The starting design is a 92-residue minibinder modelled against phosphoribosylamine-glycine ligase from Bacillota, possibly a single domain of the enzyme.

Target: MKVLVIGGGGREHIIVKKLKESKRVSNIYAAPGNGGIANDATCVAIKDDAIDELVDFALKHQIDWTIVGPEVPLTKE

Starting design: QERLYKLIEKHYLLGIKLYEKYGIPTILFNEPPESIKKELKEKYEVEVITRNKEGKTFRGYIFRKKGIKLKKEARALFADEDGNIFEIDVFN

Computed backbone of the complex, before any changes:
């Protein structure tokens, strides 16, 4: 399975590291990711708010799942 | 705050677009803004996963069409082999 992680912070890196432990995940992409994430995933130069580019990437690379990293605060409360 | 909610809204619209047009599911961790809650509630079942870590509450949201049976893989999406919900083992 191919997974696209949207974001470039430490929380996204935690997600990427857990995805690497999976037996079913073959490819992990991060948009935009960061230099640390690049050790564990393929980082692509697409900003996390570039919706059309993210869609085009997901189609072109046959992404099976997208994961959007959490923004803080997680709730307004 | 306005920029944060606008970004979250964009990500939900991305997830809806990917799912409705292309069948690509999206996992999000922020509560959906009011602007899109109606659409989600009318068309989808939303699974909410809650995790507490370091005094903070984390939530995950998956939407799927009503009447579609969940596969086992979709439910394992929020737990690794050790049961850690926020540390996603999305595919075990």
């Amino acid at each position: 399975m191919k997974v696209l992680v949207i974001g470039g912070g430490g929380r996204e890196h935690i997600i990427v590291k857990k995805l690497k432990e999976s037996k079913r995940v073959s490819n992990i992409y991060a948009a935009p990711g960061n230099g640390g994430i690049a050790n564990d995933a393929t980082c692509v130069a697409i900003k996390d708010d570039a919706i059309d580019e993210l869609v085009d990437f997901a189609l072109k690379h046959q992404i099976d799942w997208t994961i959007v990293g959490p923004e803080v605060p997680l709730t307004k409360e | 705050q306005e920029r944060l909610y606008k970004l979250i809204e964009k990500h939900y619209l991305l997830g809806i677009k990917l799912y409705e047009k292309y069948g690509i599911p999206t996992i999000l961790f922020n509560e959906p803004p009011e602007s899109i809650k109606k659409e989600l509630k009318e068309k989808y079942e939303v699974e909410v996963i809650t995790r507490n870590k370091e005094g903070k509450t984390f939530r995950g949201y998956i939407f799927r069409k009503k009447g579609i049976k969940l596969k086992k893989e979709a439910r394992a999406l929020f737990a690794d082999e050790d049961g850690n919900i926020f540390e996603i083992d999305v595919f075990n």

The binder's first helix lies along the target, with Leu4 and Leu7 against target Glu71, and Leu14, Leu18 and Tyr22 against the target helix spanning Ile51 to Leu59. Binder residues 25 to 29 run beside the target strand from Trp65 to Val68, hydrogen-bonded backbone to backbone. All structures and outcomes here are computed, not measured. Each design is compared with the current lead, initially this starting sequence.

## Design 1

Binder Thr57, in the third strand, has no lasting target contact. Would p.Thr57Phe give a stronger or weaker binder?

Prediction: Neither. The aromatic ring finds no partner either, and the lead stays.

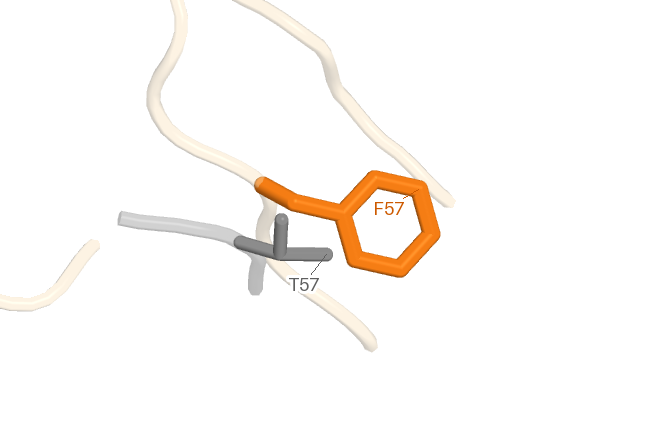
Close-up of p.Thr57Phe, with the old side chain gray and the new one orange; target residues, blue elsewhere, are too distant to draw. Dashes in these pictures mark polar contacts in a single prediction; only those that persist from model to model count as bonds in the text.

## Design 2

Binder Asp89 sits in a loop, clear of the target. Should p.Asp89Tyr bind less well?

Prediction: No, comparable binding is expected. Tyrosine also stays clear, so the lost charge seems unimportant.

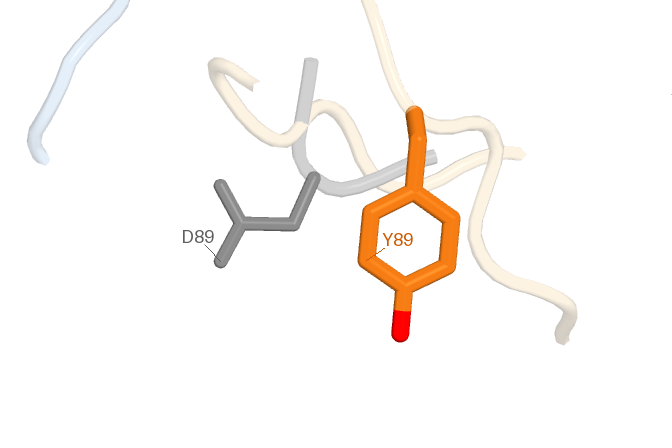
The p.Asp89Tyr site, with no target residue in range.

## Design 3

Binder loop residue Glu81 has no regular partner. After p.Glu81Lys, does binding go down?

Prediction: No, it stays level. Lysine brushes target Leu74 and Thr75, probably too lightly to matter.

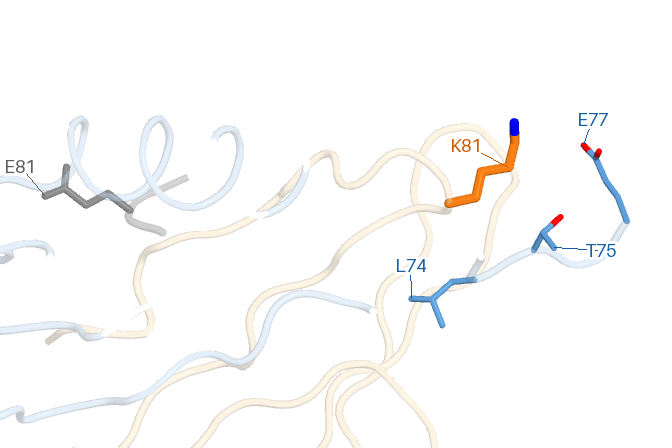
The p.Glu81Lys site near target Leu74, Thr75 and Glu77.

## Design 4

Binder Arg59, in the third strand, does not engage the target. Does p.Arg59Tyr enhance affinity?

Prediction: No, it is comparable. Tyrosine makes no lasting contact either.

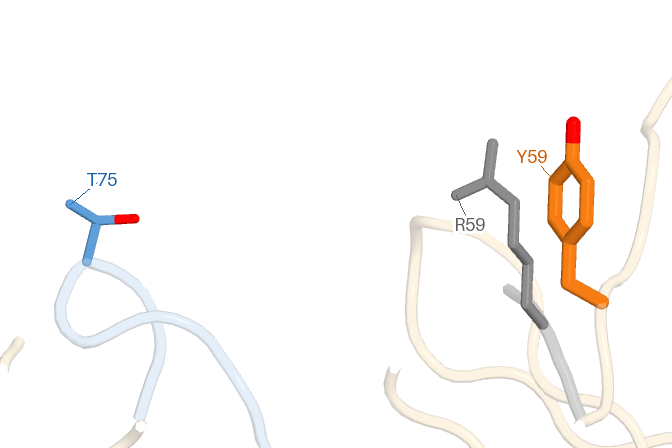
The p.Arg59Tyr site and target Thr75.

## Design 5

Binder Leu28, in the first strand, rests on target Val68. With p.Leu28Val, does the binder hold on differently?

Prediction: Yes, it holds far less well. Valine still meets Val68, but its shorter side chain may fill the space poorly. Binder Arg75 also approaches target Arg24, a potentially repulsive pairing.

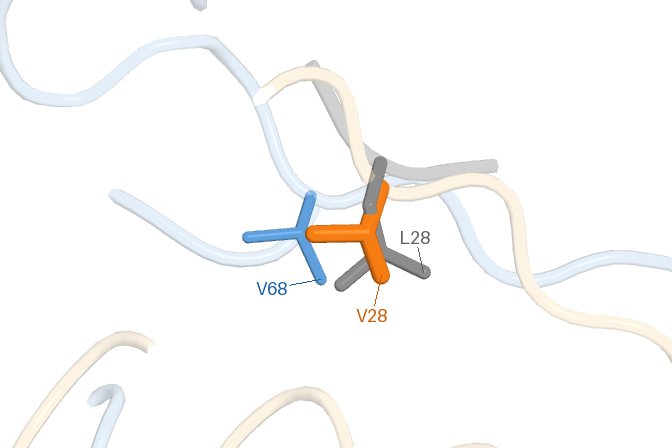
The p.Leu28Val site against target Val68.

## Design 6

Binder loop residue Glu73 forms a salt bridge with target Arg24. Is p.Glu73Asp stronger or weaker?

Prediction: Neither. The shorter acid loses the bridge, which suggests that it contributes little overall.

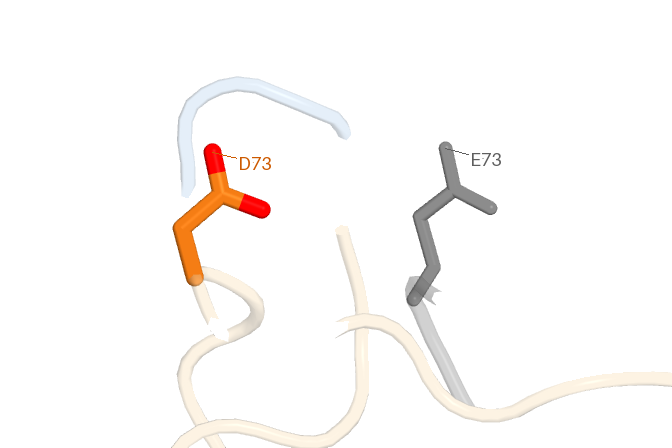
The p.Glu73Asp site, with no target residue in range.

## Design 7

Binder Tyr22, in the first helix, touches target Val55 and Leu59. Should p.Tyr22Ile bind less well?

Prediction: No, similar binding is anticipated. Isoleucine meets target Ala58 and Leu59, so this nonpolar patch apparently needs no ring. The starting design remains the lead.

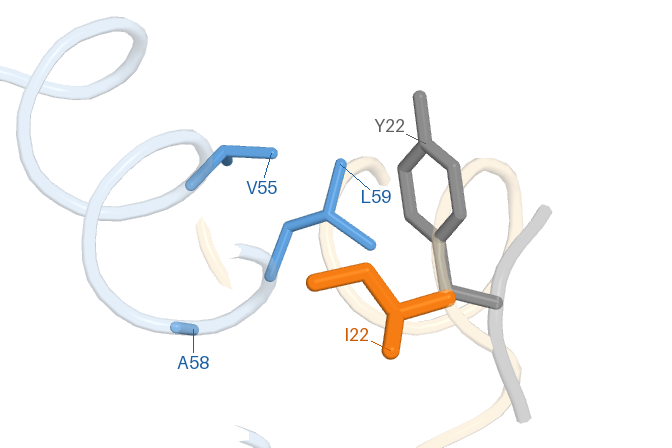
The p.Tyr22Ile site beside target Val55, Ala58 and Leu59.

## Design 8

Binder Glu73 pairs with target Arg24 in the lead. After p.Glu73Met, does binding go down?

Prediction: No, it goes up, and this becomes the current lead. Methionine only grazes Arg24. Aspartate also lost the bridge, without benefit, so an uncharged, nonpolar side chain may suit this spot, although the contacts do not explain the gain.

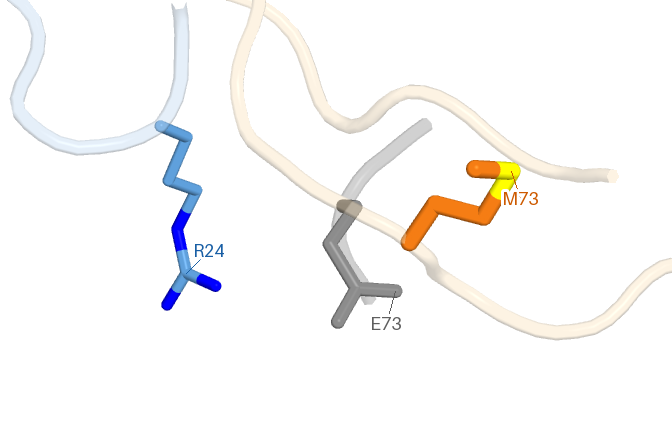
The p.Glu73Met site near target Arg24.

## Design 9

Binder Arg51, in the second strand, has no stable target contact. Does p.Arg51Ile enhance affinity?

Prediction: Yes, and it joins p.Glu73Met in the new lead. Isoleucine lies against target Lys18, plausibly favoring lysine's hydrocarbon stem where arginine would bring a like charge. The binder also resettles, its His11 reaching target Ile6 and its Phe29 reaching target Ile15, so the gain may be distributed.

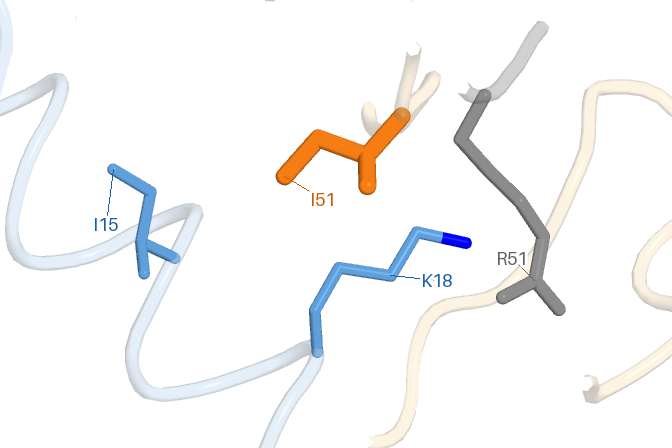
The p.Arg51Ile site with target Ile15 and Lys18.

## Design 10

Binder Leu77, in the fourth strand, stays off the target. Does p.Leu77Phe change the hold?

Prediction: Yes, it loosens greatly. Phenylalanine skims target Lys18 and the binder moves, its Phe29 losing target Ile15 and a backbone hydrogen bond to Val68. The added bulk may disturb the seating.

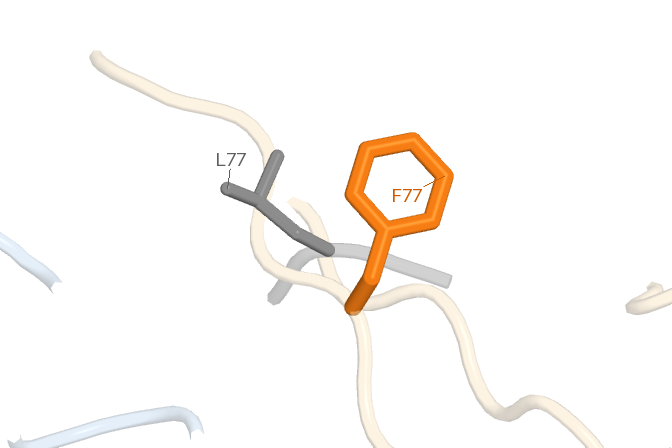
The p.Leu77Phe site, with no target residue close enough to draw.

## Design 11

Binder Pro25, just before the first strand, touches target Trp65 and bonds to the Thr66 backbone. Is p.Pro25Ser stronger or weaker?

Prediction: Weaker. Serine keeps these contacts, but the binder shifts, and its Lys53 and Glu54 lose salt bridges to target Glu21 and Lys17. Proline's rigidity may help align the strand.

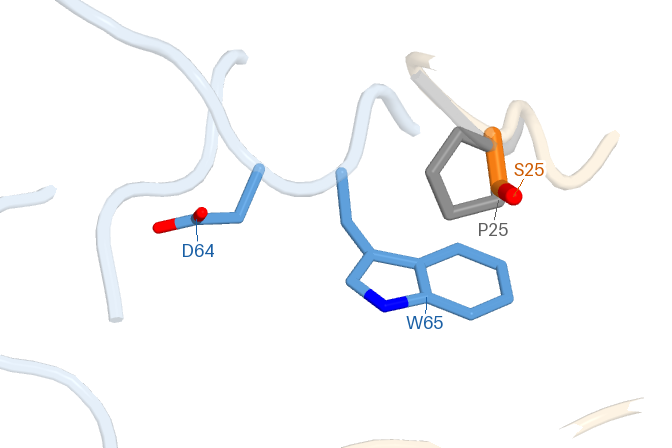
The p.Pro25Ser site beside target Asp64 and Trp65.

## Design 12

Binder loop residue Glu54 forms a salt bridge with target Lys17. Should p.Glu54Asp bind less well?

Prediction: No, comparable binding is expected. Aspartate keeps the bridge, so either length seems adequate. The lead is unchanged.

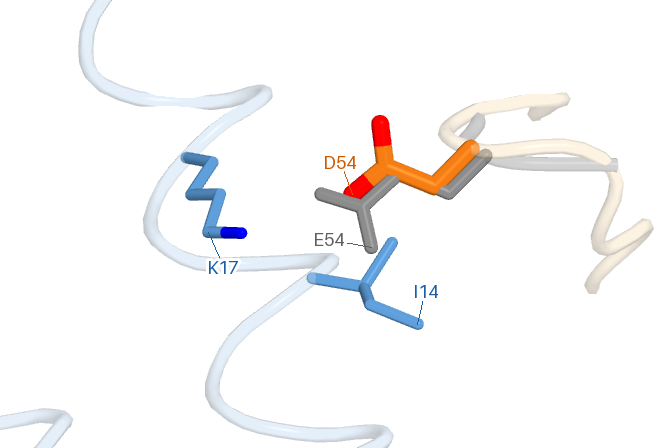
The p.Glu54Asp site with target Ile14 and Lys17.

## Design 13

Binder His11, in the first helix, touches target Ile6 and Val68 and hydrogen-bonds to the Asp48 backbone. After p.His11Lys, does binding go down?

Prediction: Yes, sharply. Lysine gains salt bridges to target Asp48 and Glu71, but the hydrogen bond disappears and the binder moves. A charge beside nonpolar residues may cost more than the bridges repay.

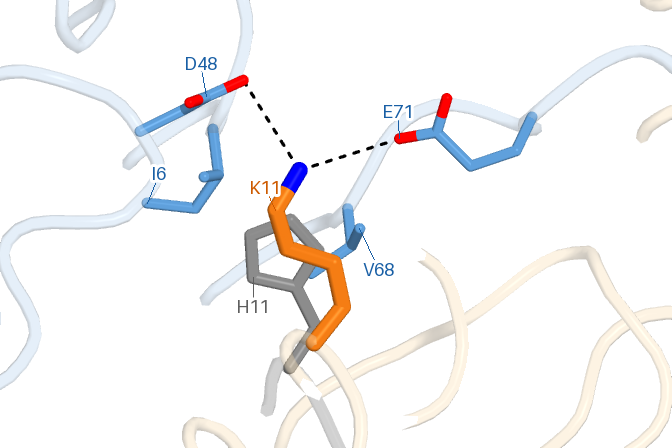
The p.His11Lys site among target Ile6, Asp48, Val68 and Glu71.

## Design 14

Binder Leu7, a helical turn earlier, lies against target Asp49 and Glu71. Does p.Leu7Lys enhance affinity?

Prediction: No, it is diminished. Lysine pairs with target Asp48 and still touches Glu71, but the binder shifts and its Phe29 loses the backbone bond to target Val68. Shape seems to outweigh charge matching here.

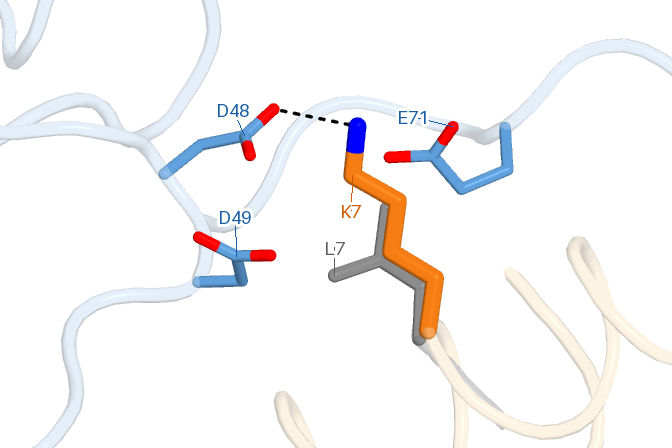
The p.Leu7Lys site with target Asp48, Asp49 and Glu71.

## Design 15

Binder Leu18, in the first helix, sits against target Val55 and Thr66. Does p.Leu18Tyr change the hold?

Prediction: Yes, it is far poorer. No reliable bound arrangement emerges, so the new contacts are unknown. Tyrosine may be too large to fit between the target's helix and strand.

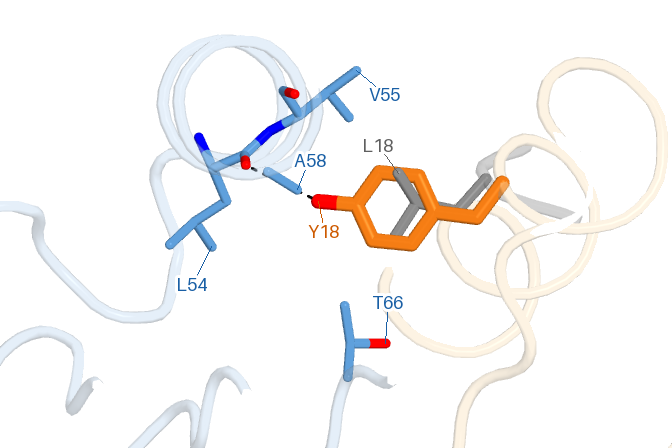
The p.Leu18Tyr site with target Leu54, Val55, Ala58 and Thr66.

## Design 16

Binder Glu87, in the fifth strand, forms a salt bridge with target Arg24. Is p.Glu87Asp stronger or weaker?

Prediction: Much weaker. The bridge breaks and the binder repositions, loosening its Phe29 contacts. Aspartate is probably too short to reach.

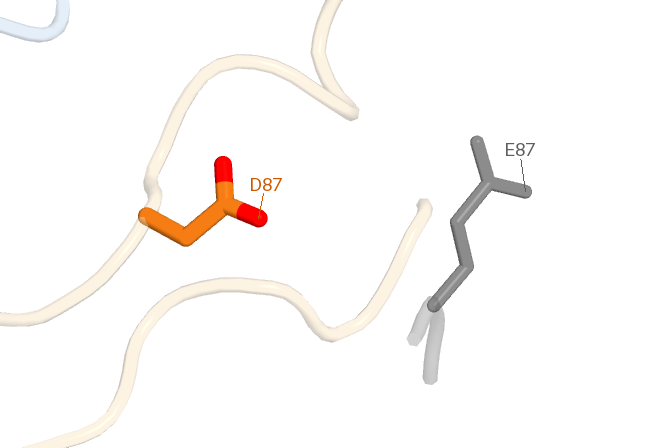
The p.Glu87Asp site, with no target residue in range.

## Design 17

Binder Glu54 pairs with target Lys17 in the lead. Should p.Glu54Met bind less well?

Prediction: Yes, weaker binding is anticipated. Methionine finds no partner, and neighboring binder Lys53 leaves target Ile14 and Lys18. Since aspartate was tolerated, the negative charge is probably what counts.

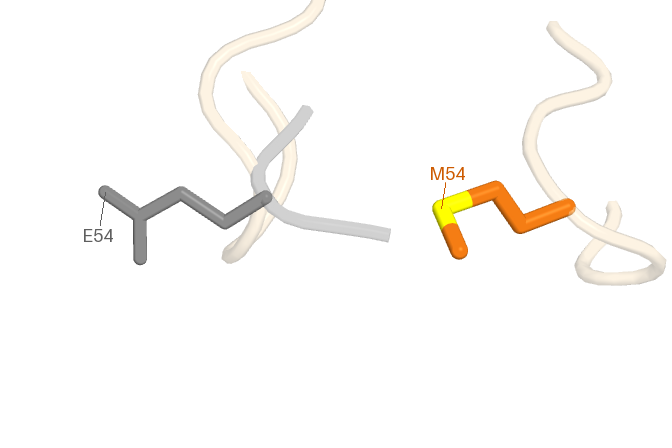
The p.Glu54Met site, with no target residue in range.

## Design 18

Binder Ile8, in the first helix, touches target Glu71. After p.Ile8Phe, does binding go down?

Prediction: Yes. The ring still meets Glu71, but the binder moves, separating its His11 from target Ile6 and its Lys53 from target Glu21. Phenylalanine's shape may fit less well.

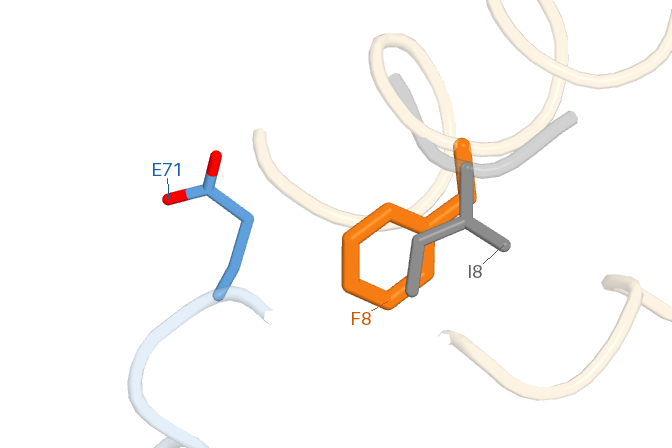
The p.Ile8Phe site beside target Glu71.

## Design 19

The lead retains binder Ile8 against target Glu71. Does p.Ile8Met enhance affinity?

Prediction: No, it is greatly diminished. Methionine keeps that contact, yet the binder shifts and its Phe29 loses target Ile15 and the Val68 backbone bond. Both replacements lack isoleucine's compact branched shape, which may steady the helix's position.

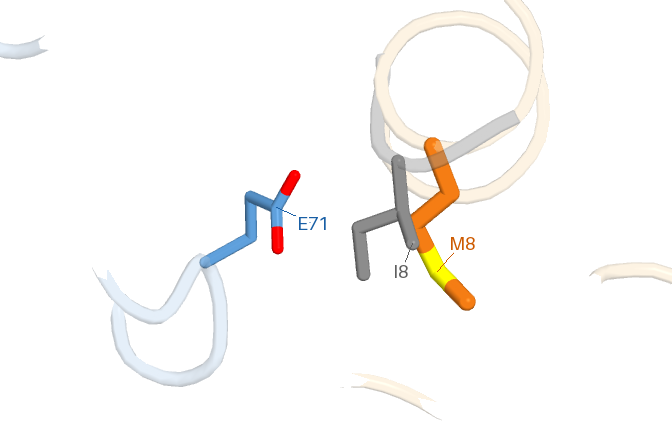
The p.Ile8Met site beside target Glu71.

## The final design

The best overall is design 9, p.Arg51Ile/p.Glu73Met. It is predicted to bind far better than the start, with a confidently modelled interface.

Final design: QERLYKLIEKHYLLGIKLYEKYGIPTILFNEPPESIKKELKEKYEVEVITINKEGKTFRGYIFRKKGIKLKKMARALFADEDGNIFEIDVFN

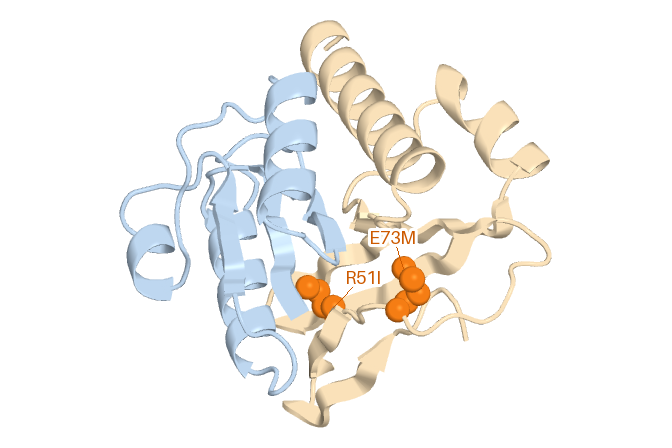
The final complex, with the target pale blue, the binder pale orange and the mutated side chains as orange spheres.

## What this target wants

The predictions favor a binder strand paired with target Thr66 and Val68, with rigid Pro25 at its entrance, leucine at 28 and Phe29 reaching target Ile15. In the binder's helix they favor Leu7, Ile8, hydrogen-bonding His11 and Leu18, while position 22 accepts tyrosine or isoleucine.

Facing target Arg11 to Glu21, the modelled binder uses nonpolar Ile51 and Phe58, along with Lys53 and an acid of either length at 54. Near target Arg24, the predictions favor full-length glutamate at binder position 87 and methionine at 73.

They disfavor lysine at binder positions 7 and 11 despite the nearby target acids, aromatic bulk at 8, 18 and 77, methionine at 8 and 54, and shorter side chains at 28 and 87. The mutations tried at 57, 59, 81 and 89, largely clear of the target in the starting design, leave predicted binding about the same.